# Swapping side chains in an antibody against a monooxygenase

The target was an antibiotic biosynthesis monooxygenase from Burkholderiaceae.

Target sequence: MHAVIVTFEVLPEKVDLFRDAILANAAISLETEPGCVTFDVLKSPTAPQFMLYEIYRNADAFQLHLGMSHFHDFDRISTDWVVSKKVEEFGRINNVT

Starting antibody Fv, with heavy (HC) and light (LC) chains each numbered sequentially: VH: QVQLQQSGAELVKPGASVKLSCKASGYTFPIFFMHWVKQRPGQGLEWIGEILSYDDDTNYNQIFEGKATLTVDKSSTTAYLQLSSLTSEDSAVYYCAREELLSIEDIYWGQGTSVTVSS VL: DIVMTQSPSSLTVTAGEKVTMTCKSSQSLSSSNGNYNYLTWYQQIPGQPPKLLIYWASTRASGVPDRFTGSGSGTDFTLTISSVQAEDLAVYYCQNIKPSSYTFGVGTKLELK

Here is the predicted structure of the unmutated complex.
Amino acid sequence: MHAVIVTFEVLPEKVDLFRDAILANAAISLETEPGCVTFDVLKSPTAPQFMLYEIYRNADAFQLHLGMSHFHDFDRISTDWVVSKKVEEFGRINNVT
Amino acid sequence: QVQLQQSGAELVKPGASVKLSCKASGYTFPIFFMHWVKQRPGQGLEWIGEILSYDDDTNYNQIFEGKATLTVDKSSTTAYLQLSSLTSEDSAVYYCAREELLSIEDIYWGQGTSVTVSS
Amino acid sequence: DIVMTQSPSSLTVTAGEKVTMTCKSSQSLSSSNGNYNYLTWYQQIPGQPPKLLIYWASTRASGVPDRFTGSGSGTDFTLTISSVQAEDLAVYYCQNIKPSSYTFGVGTKLELK
């Protein structure tokens, strides 16, 4: 399995809007992408920061996600809300069901 | 599924103001951009601006700053375009276009409102 | 503002012919990750509101016939109609959809002989 960790820092005044947009993107990804196994959205309780925990069947499934219209929509609309973004990719090395 | 109903044709005098409406019906996602587009007779499309329903954040095409004012009434699902200090150059069809959040392919266009500024 | 330049201004063709029209932007419309472009194509039939044909430069909107193809990236984009039909008589607009900076080209008018 291919894991992707994304960390966002967002403008404080856009936190609620960003939350609703990323939750919609997560839901669409899980519903429409067979290769998207997990898409967890986490928010810092004190800072305007989000962390995404995404699991894909393989690296190619993640590349397909980056080509999806709902990802393009999210990326385009959130461009002016995001202060910083960090993407890290991992191979999942433990066996889980 | 979303339908946009725009207000009826306007015949107005130079120097006046007019307020055009665009009402959504059907199932609507609560967060959207409402765009307004001008088209003079026999001319192309001109983007006037957009308003985000969430926080009323607006962005205008430079050439419409001071001319156009965009507002949204979320309780009535209606967006408005106000045009001030009308001249003959403002005689056009005005379209609203509703862009649903995260769904550029689900853009919905109104039928257009004709504004005629007669001297 | 991003200026959108369309050419030609008009085309007169016979039904069944292949048509190509271009759209150039004054700035790159590529996304930061390079995976999509901030460009749409619209069709406007006389007396009707615009109809979305293509988004992300190359993705066909639902219900749009396969004869319509969008291509290009960066600053140079093309709309191709592989076999023009009578119902394709319209004006075609490209539009920049970069955040907060929407602009239209002046249009390409398609006429049939």

All structures and binding outcomes here were predicted by computation, not measured.

## Step 1: HC F33Y and I104G

HC F33 lay against target I77, while HC I104 touched target D73 and hydrogen-bonded to it through the backbone. With both swaps, predicted binding was greatly reduced, and the starting design remained the baseline.

No reliable complex emerged. The added hydroxyl may have suited a nonpolar contact poorly, or glycine may have loosened CDR-H3.

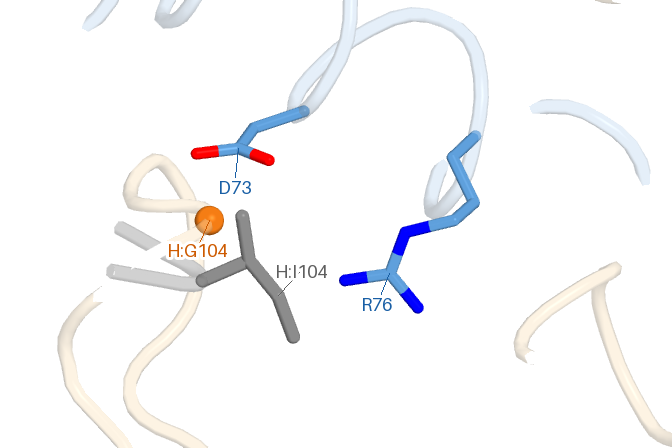
HC I104G near target D73 and R76, with the old side chain gray, the new residue orange and the target blue. Throughout, dashed lines are the polar contacts of just the one model drawn; the text goes by what most predictions agree on, which may be fewer bonds.

## Step 2: HC D55G, LC S31D and LC Y36D

HC D55 formed a salt bridge with target K14, and LC S31 had no lasting contact. LC Y36 touched target H72 and D75, hydrogen-bonding to D75 and the R76 backbone. The swaps were predicted to impair binding and were dropped.

The salt bridge vanished, LC D36 reached only target H72, and LC D31 sat near target D75. Lost bonds and repulsion between acids probably contributed.

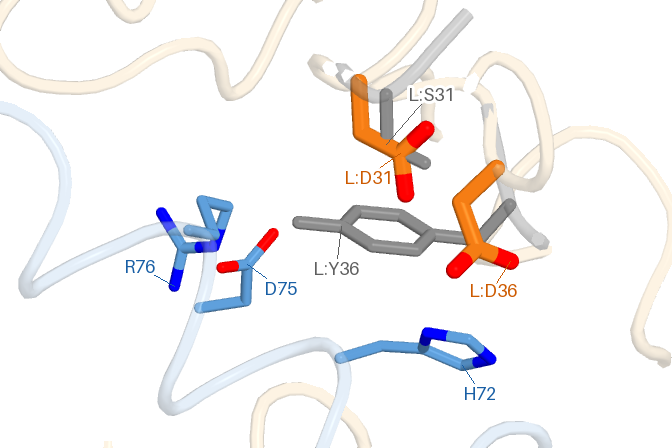
LC Y36D and S31D beside target H72, D75 and R76.

## Step 3: HC D106N and I107T

Neither of these CDR-H3 residues touched the target consistently. Predicted binding was improved, and both swaps entered the baseline.

The new side chains also stayed clear, but hydrogen bonds appeared from HC Y54 to target D20 and from HC E105 to target S69. The effect was presumably indirect, through a shifted loop or less negative charge facing an acid-rich site.

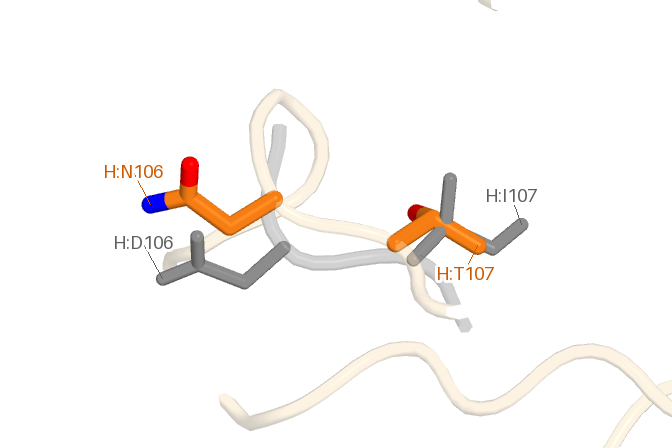
HC D106N and I107T, with no target residue close enough to draw.

## Step 4: HC Y54N and LC I97L

HC Y54 covered target D16, L17 and D20, hydrogen-bonding to D20 and the D16 backbone. LC I97 held target R76 by packing and a backbone hydrogen bond. By the model, this variant was less likely to bind, so the baseline stood.

LC L97 preserved both interactions, whereas HC N54 kept only the bond to target D20, and some CDR-H3 contacts disappeared. Losing the ring's broad surface was a plausible cause.

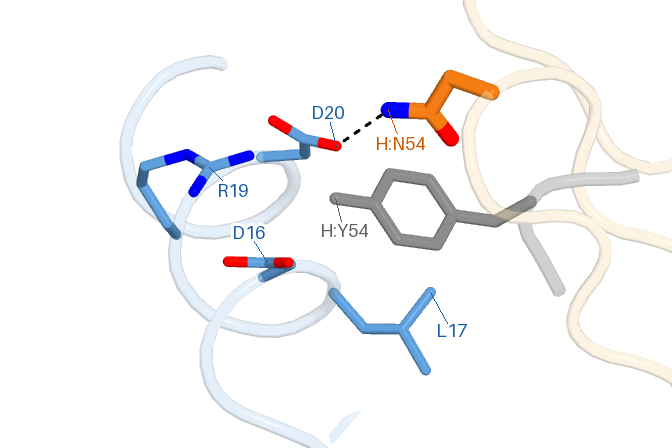
HC Y54N with target D16, L17, R19 and D20.

## Step 5: HC L102N, LC Y55T and LC I97D

HC L102 nestled among target A24, N25, I28, D73, F74 and I77. Framework residue LC Y55 grazed target S69, and LC I97 held target R76. The combination was predicted to destabilize the complex severely and was discarded.

The antibody could not be placed with confidence. Burying a polar amide in leucine's largely hydrophobic niche may have been costly, though that swap was not tested alone.

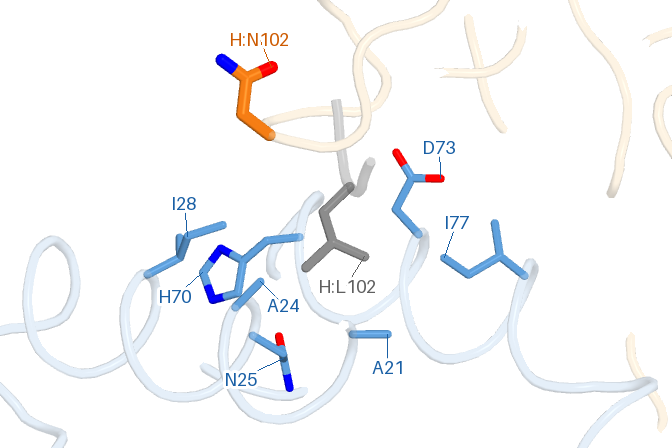
HC L102N overlaid on the baseline pose, among target A21, A24, N25, I28, D73 and I77.

## Step 6: HC E99Q and LC I97G

Both residues engaged target R76: LC I97 as before, and HC E99 through a salt bridge that left it near target D73. Predicted binding was sharply reduced, and neither swap was kept.

The modeled arrangement was uncertain. Neutral glutamine would ease repulsion from target D73 but sacrifice the salt bridge, and glycine may have made CDR-L3 too flexible.

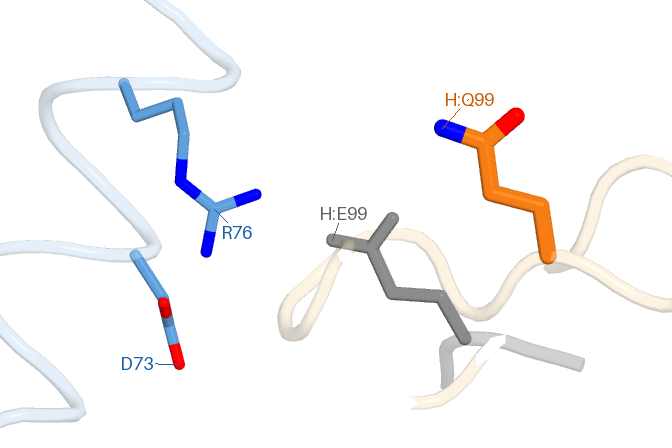
HC E99Q next to target D73 and R76.

## Step 7: HC F29S, L52F and L101F

HC F29 made no regular contact, HC L52 touched target L17, and HC L101 met target A21 and I77. The swaps were predicted to stabilize the complex, and all three joined the baseline.

HC F52 stayed on target L17, and HC S29 remained outside the interface. HC F101 reached target I77 and W81, while HC L102 took over target A21. Aromatic packing against tryptophan may have outweighed HC Y54's lost hydrogen bonds, but no swap could be credited individually.

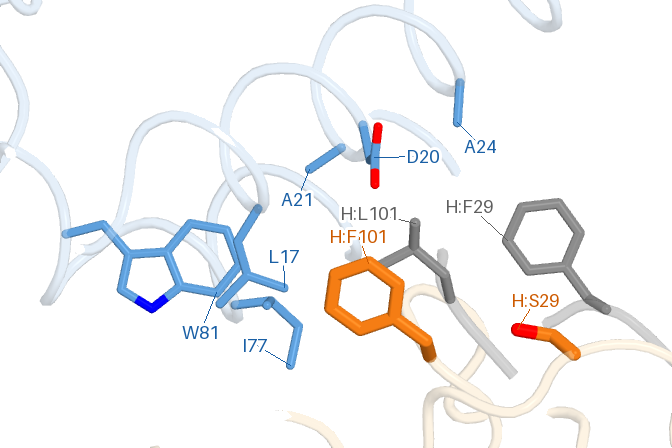
HC L101F and F29S, with target L17, A21, I77 and W81.

## Step 8: LC Y36F, Y55I and I97V

LC Y36 rested on target H72, D75 and R76, hydrogen-bonding to the latter two. LC Y55 skimmed target S69, and the LC I97 backbone bonded to target R76. The model rated this variant far less likely to bind, leaving the baseline in place.

LC I55 and V97 behaved like their predecessors. LC F36 still touched target H72 and D75 but lost both hydrogen bonds, suggesting that the tyrosine hydroxyl mattered.

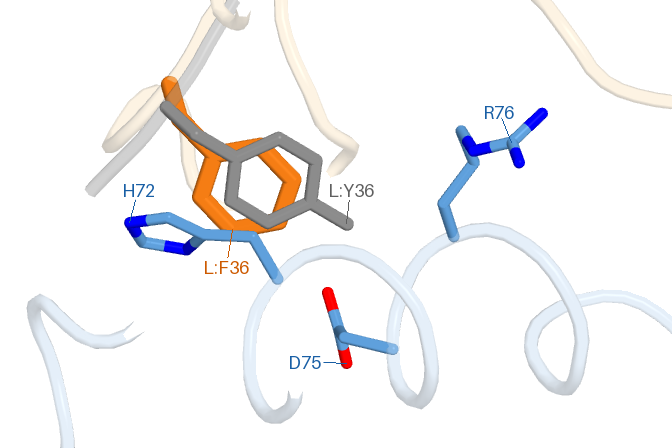
LC Y36F alongside target H72, D75 and R76.

## Step 9: HC E99K, HC F101V and LC Y36K

HC E99 paired with target R76, HC F101 met target I77 and W81, and LC Y36 spanned target H72, D75 and R76. Together the swaps were predicted to impair binding severely, and none was retained.

There was no dependable pose to inspect. The lysines may have repelled target R76, and valine probably lacked phenylalanine's reach.

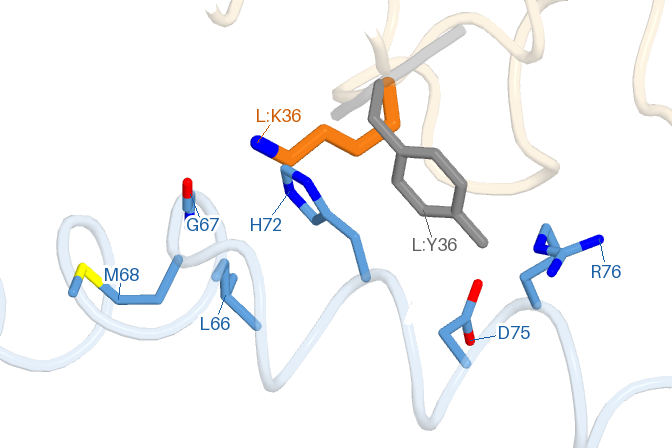
LC Y36K overlaid on the baseline pose, near target L66, H72, D75 and R76.

## Step 10: HC F101L, HC T107I and LC T59N

Of these residues, only HC F101 steadily touched the target, at I77 and W81. Predicted binding was reduced, so the baseline held.

Restored to leucine, HC 101 regained target A21 but lost W81, while HC I107 and LC N59 made no lasting contact. This supported a role for the aromatic ring, although part of step 3 had been undone too.

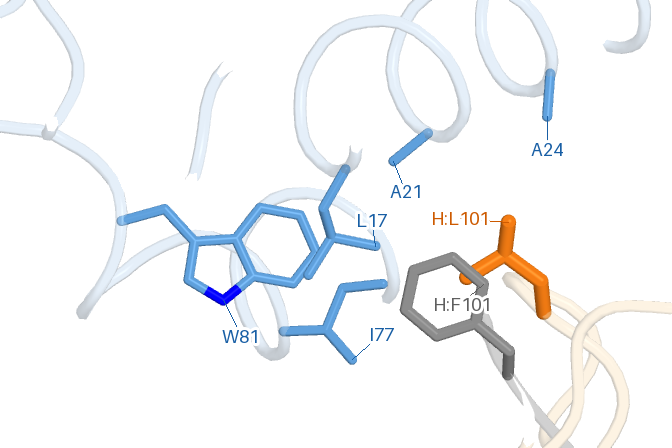
HC F101L amid target L17, A21, A24, I77 and W81.

## Step 11: HC L102I and LC Y36F

HC L102 contacted target A21, D73 and I77, and LC Y36 bonded to target D75 and R76. The pair was predicted to destabilize the complex greatly and was set aside.

HC I102 touched only target F74, and LC F36 met target G67 and H72 without hydrogen bonds. The salt bridge from HC D55 to target K14 also broke. Isoleucine branches closer to the backbone than leucine, which may have compounded the missing hydroxyl.

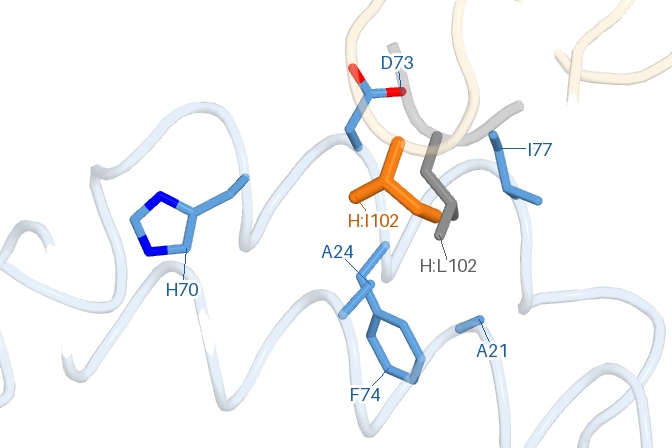
HC L102I with target A21, D73, F74 and I77.

## Step 12: HC E105K, LC W56L and LC I97D

HC E105 sat near the like-charged target D73. LC W56 covered target S69, H72, D73 and R76, hydrogen-bonding to S69, and the LC I97 backbone bonded to target R76. Predicted binding was much reduced, and the baseline stayed.

Modeling gave no trustworthy placement. Any benefit from lysine was perhaps overwhelmed by losing the broad indole or by adding aspartate to CDR-L3.

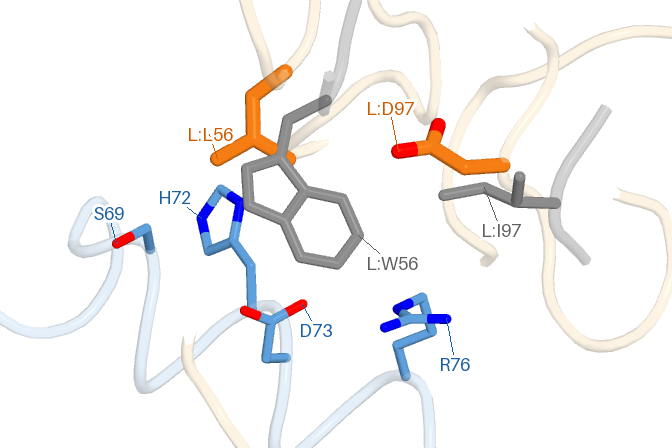
LC W56L and I97D facing target S69, H72, D73 and R76.

## Step 13: HC Y54Q and LC Y102P

HC Y54 leaned on target L17, and LC Y102 hydrogen-bonded to target R76. The resulting antibody was much less likely to bind, by the model, and was not carried forward.

HC Q54 only brushed target L17 and D20, and LC P102 offered no stable contact. HC F101 also lost target W81, and HC L102 lost target I77, so removing both rings may have unsettled the wider interface.

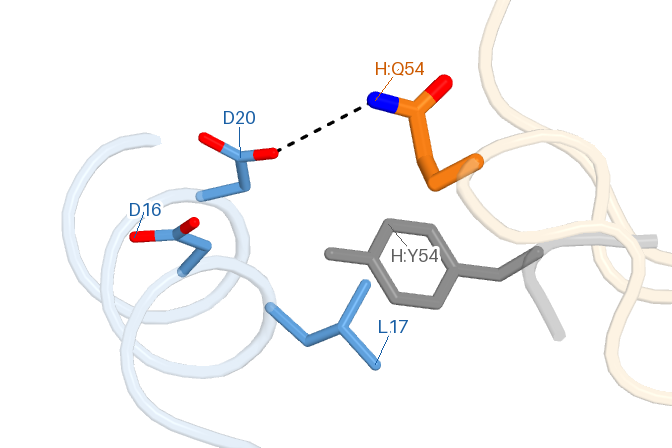
HC Y54Q beside target D16, L17 and D20.

## Step 14: HC F33L, LC N35F and LC Y102W

HC F33 touched target I77, LC N35 grazed target L66 and H72, and LC Y102 bonded to target R76. These swaps were predicted to impair binding heavily and were dropped.

LC F35 settled against target L66, but HC L33 scarcely reached target I77 and LC W102 lost the hydrogen bond. One peripheral gain apparently could not repay those losses.

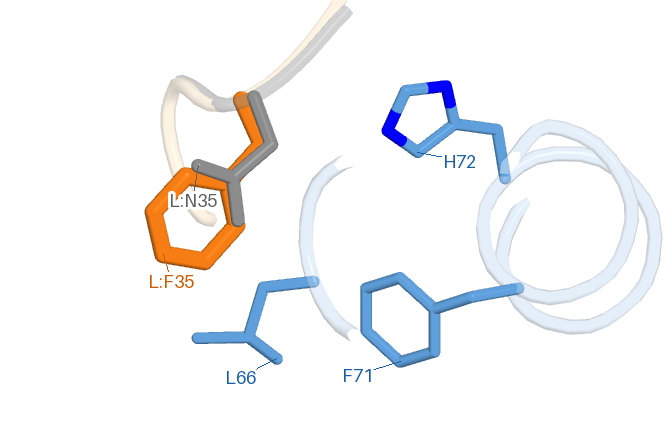
LC N35F near target L66, F71 and H72.

## Step 15: HC Y54F, HC E99I and LC Y102D

HC Y54 contacted target L17, while HC E99 and LC Y102 both held target R76. Predicted binding was strongly reduced, and the baseline was kept.

HC F54 lay against target D16 and L17, but neither HC I99 nor LC D102 engaged the target. Depriving target R76 of these partners was the likeliest cause; aspartate had a suitable charge but was probably too short.

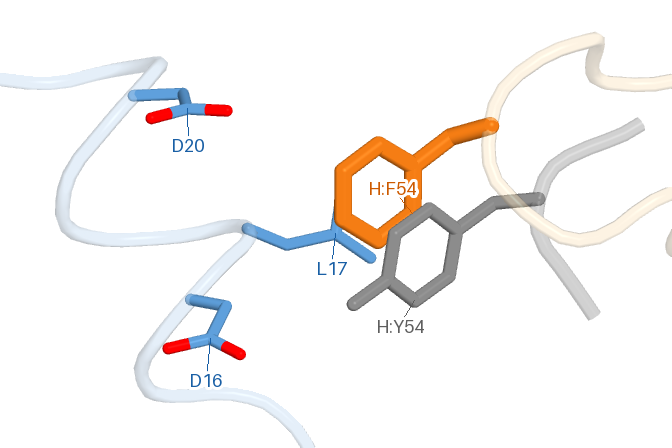
HC Y54F with target D16, L17 and D20.

## What the predictions favored

The best design came from step 7 and carried HC F29S, L52F, L101F, D106N and I107T. Its interface was confidently modeled, and predicted binding was greatly improved over the start.

Final design: VH: QVQLQQSGAELVKPGASVKLSCKASGYTSPIFFMHWVKQRPGQGLEWIGEIFSYDDDTNYNQIFEGKATLTVDKSSTTAYLQLSSLTSEDSAVYYCAREEFLSIENTYWGQGTSVTVSS VL: DIVMTQSPSSLTVTAGEKVTMTCKSSQSLSSSNGNYNYLTWYQQIPGQPPKLLIYWASTRASGVPDRFTGSGSGTDFTLTISSVQAEDLAVYYCQNIKPSSYTFGVGTKLELK

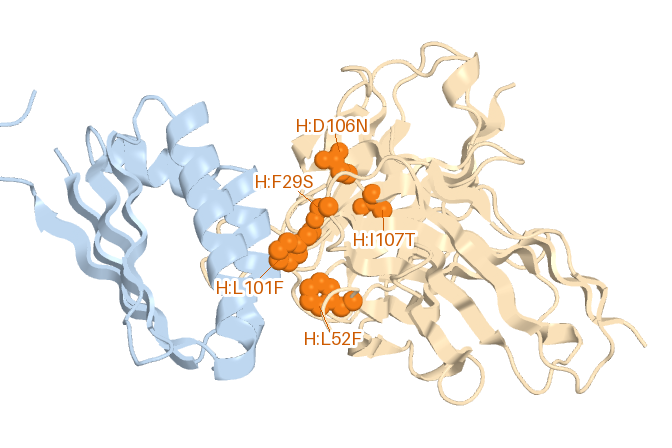
The whole final complex, with the target pale blue, the antibody pale orange and side chains differing from the start as orange spheres.

Because swaps always came in groups, preferences at single positions remained inferences. The predictions favored surrounding target R76 with an acid at HC 99, hydrogen-bonding tyrosines at LC 36 and 102, and a broad tryptophan at LC 56. LC Y38, LC P99 and the LC I97 backbone completed that enclosure.

On the hydrophobic surface of target L17, A21, I77 and W81, they favored aromatic rings at HC 33, 52, 54 and 101 and leucine at HC 102. At its edge, an acid at HC 55 paired with target K14.

They disfavored combinations that shrank those hydrophobic residues or made them polar, stripped target R76 of partners, or placed like charges near target D75 or R76. Both predicted gains left the partners of target R76 intact and included swaps in CDR-H3.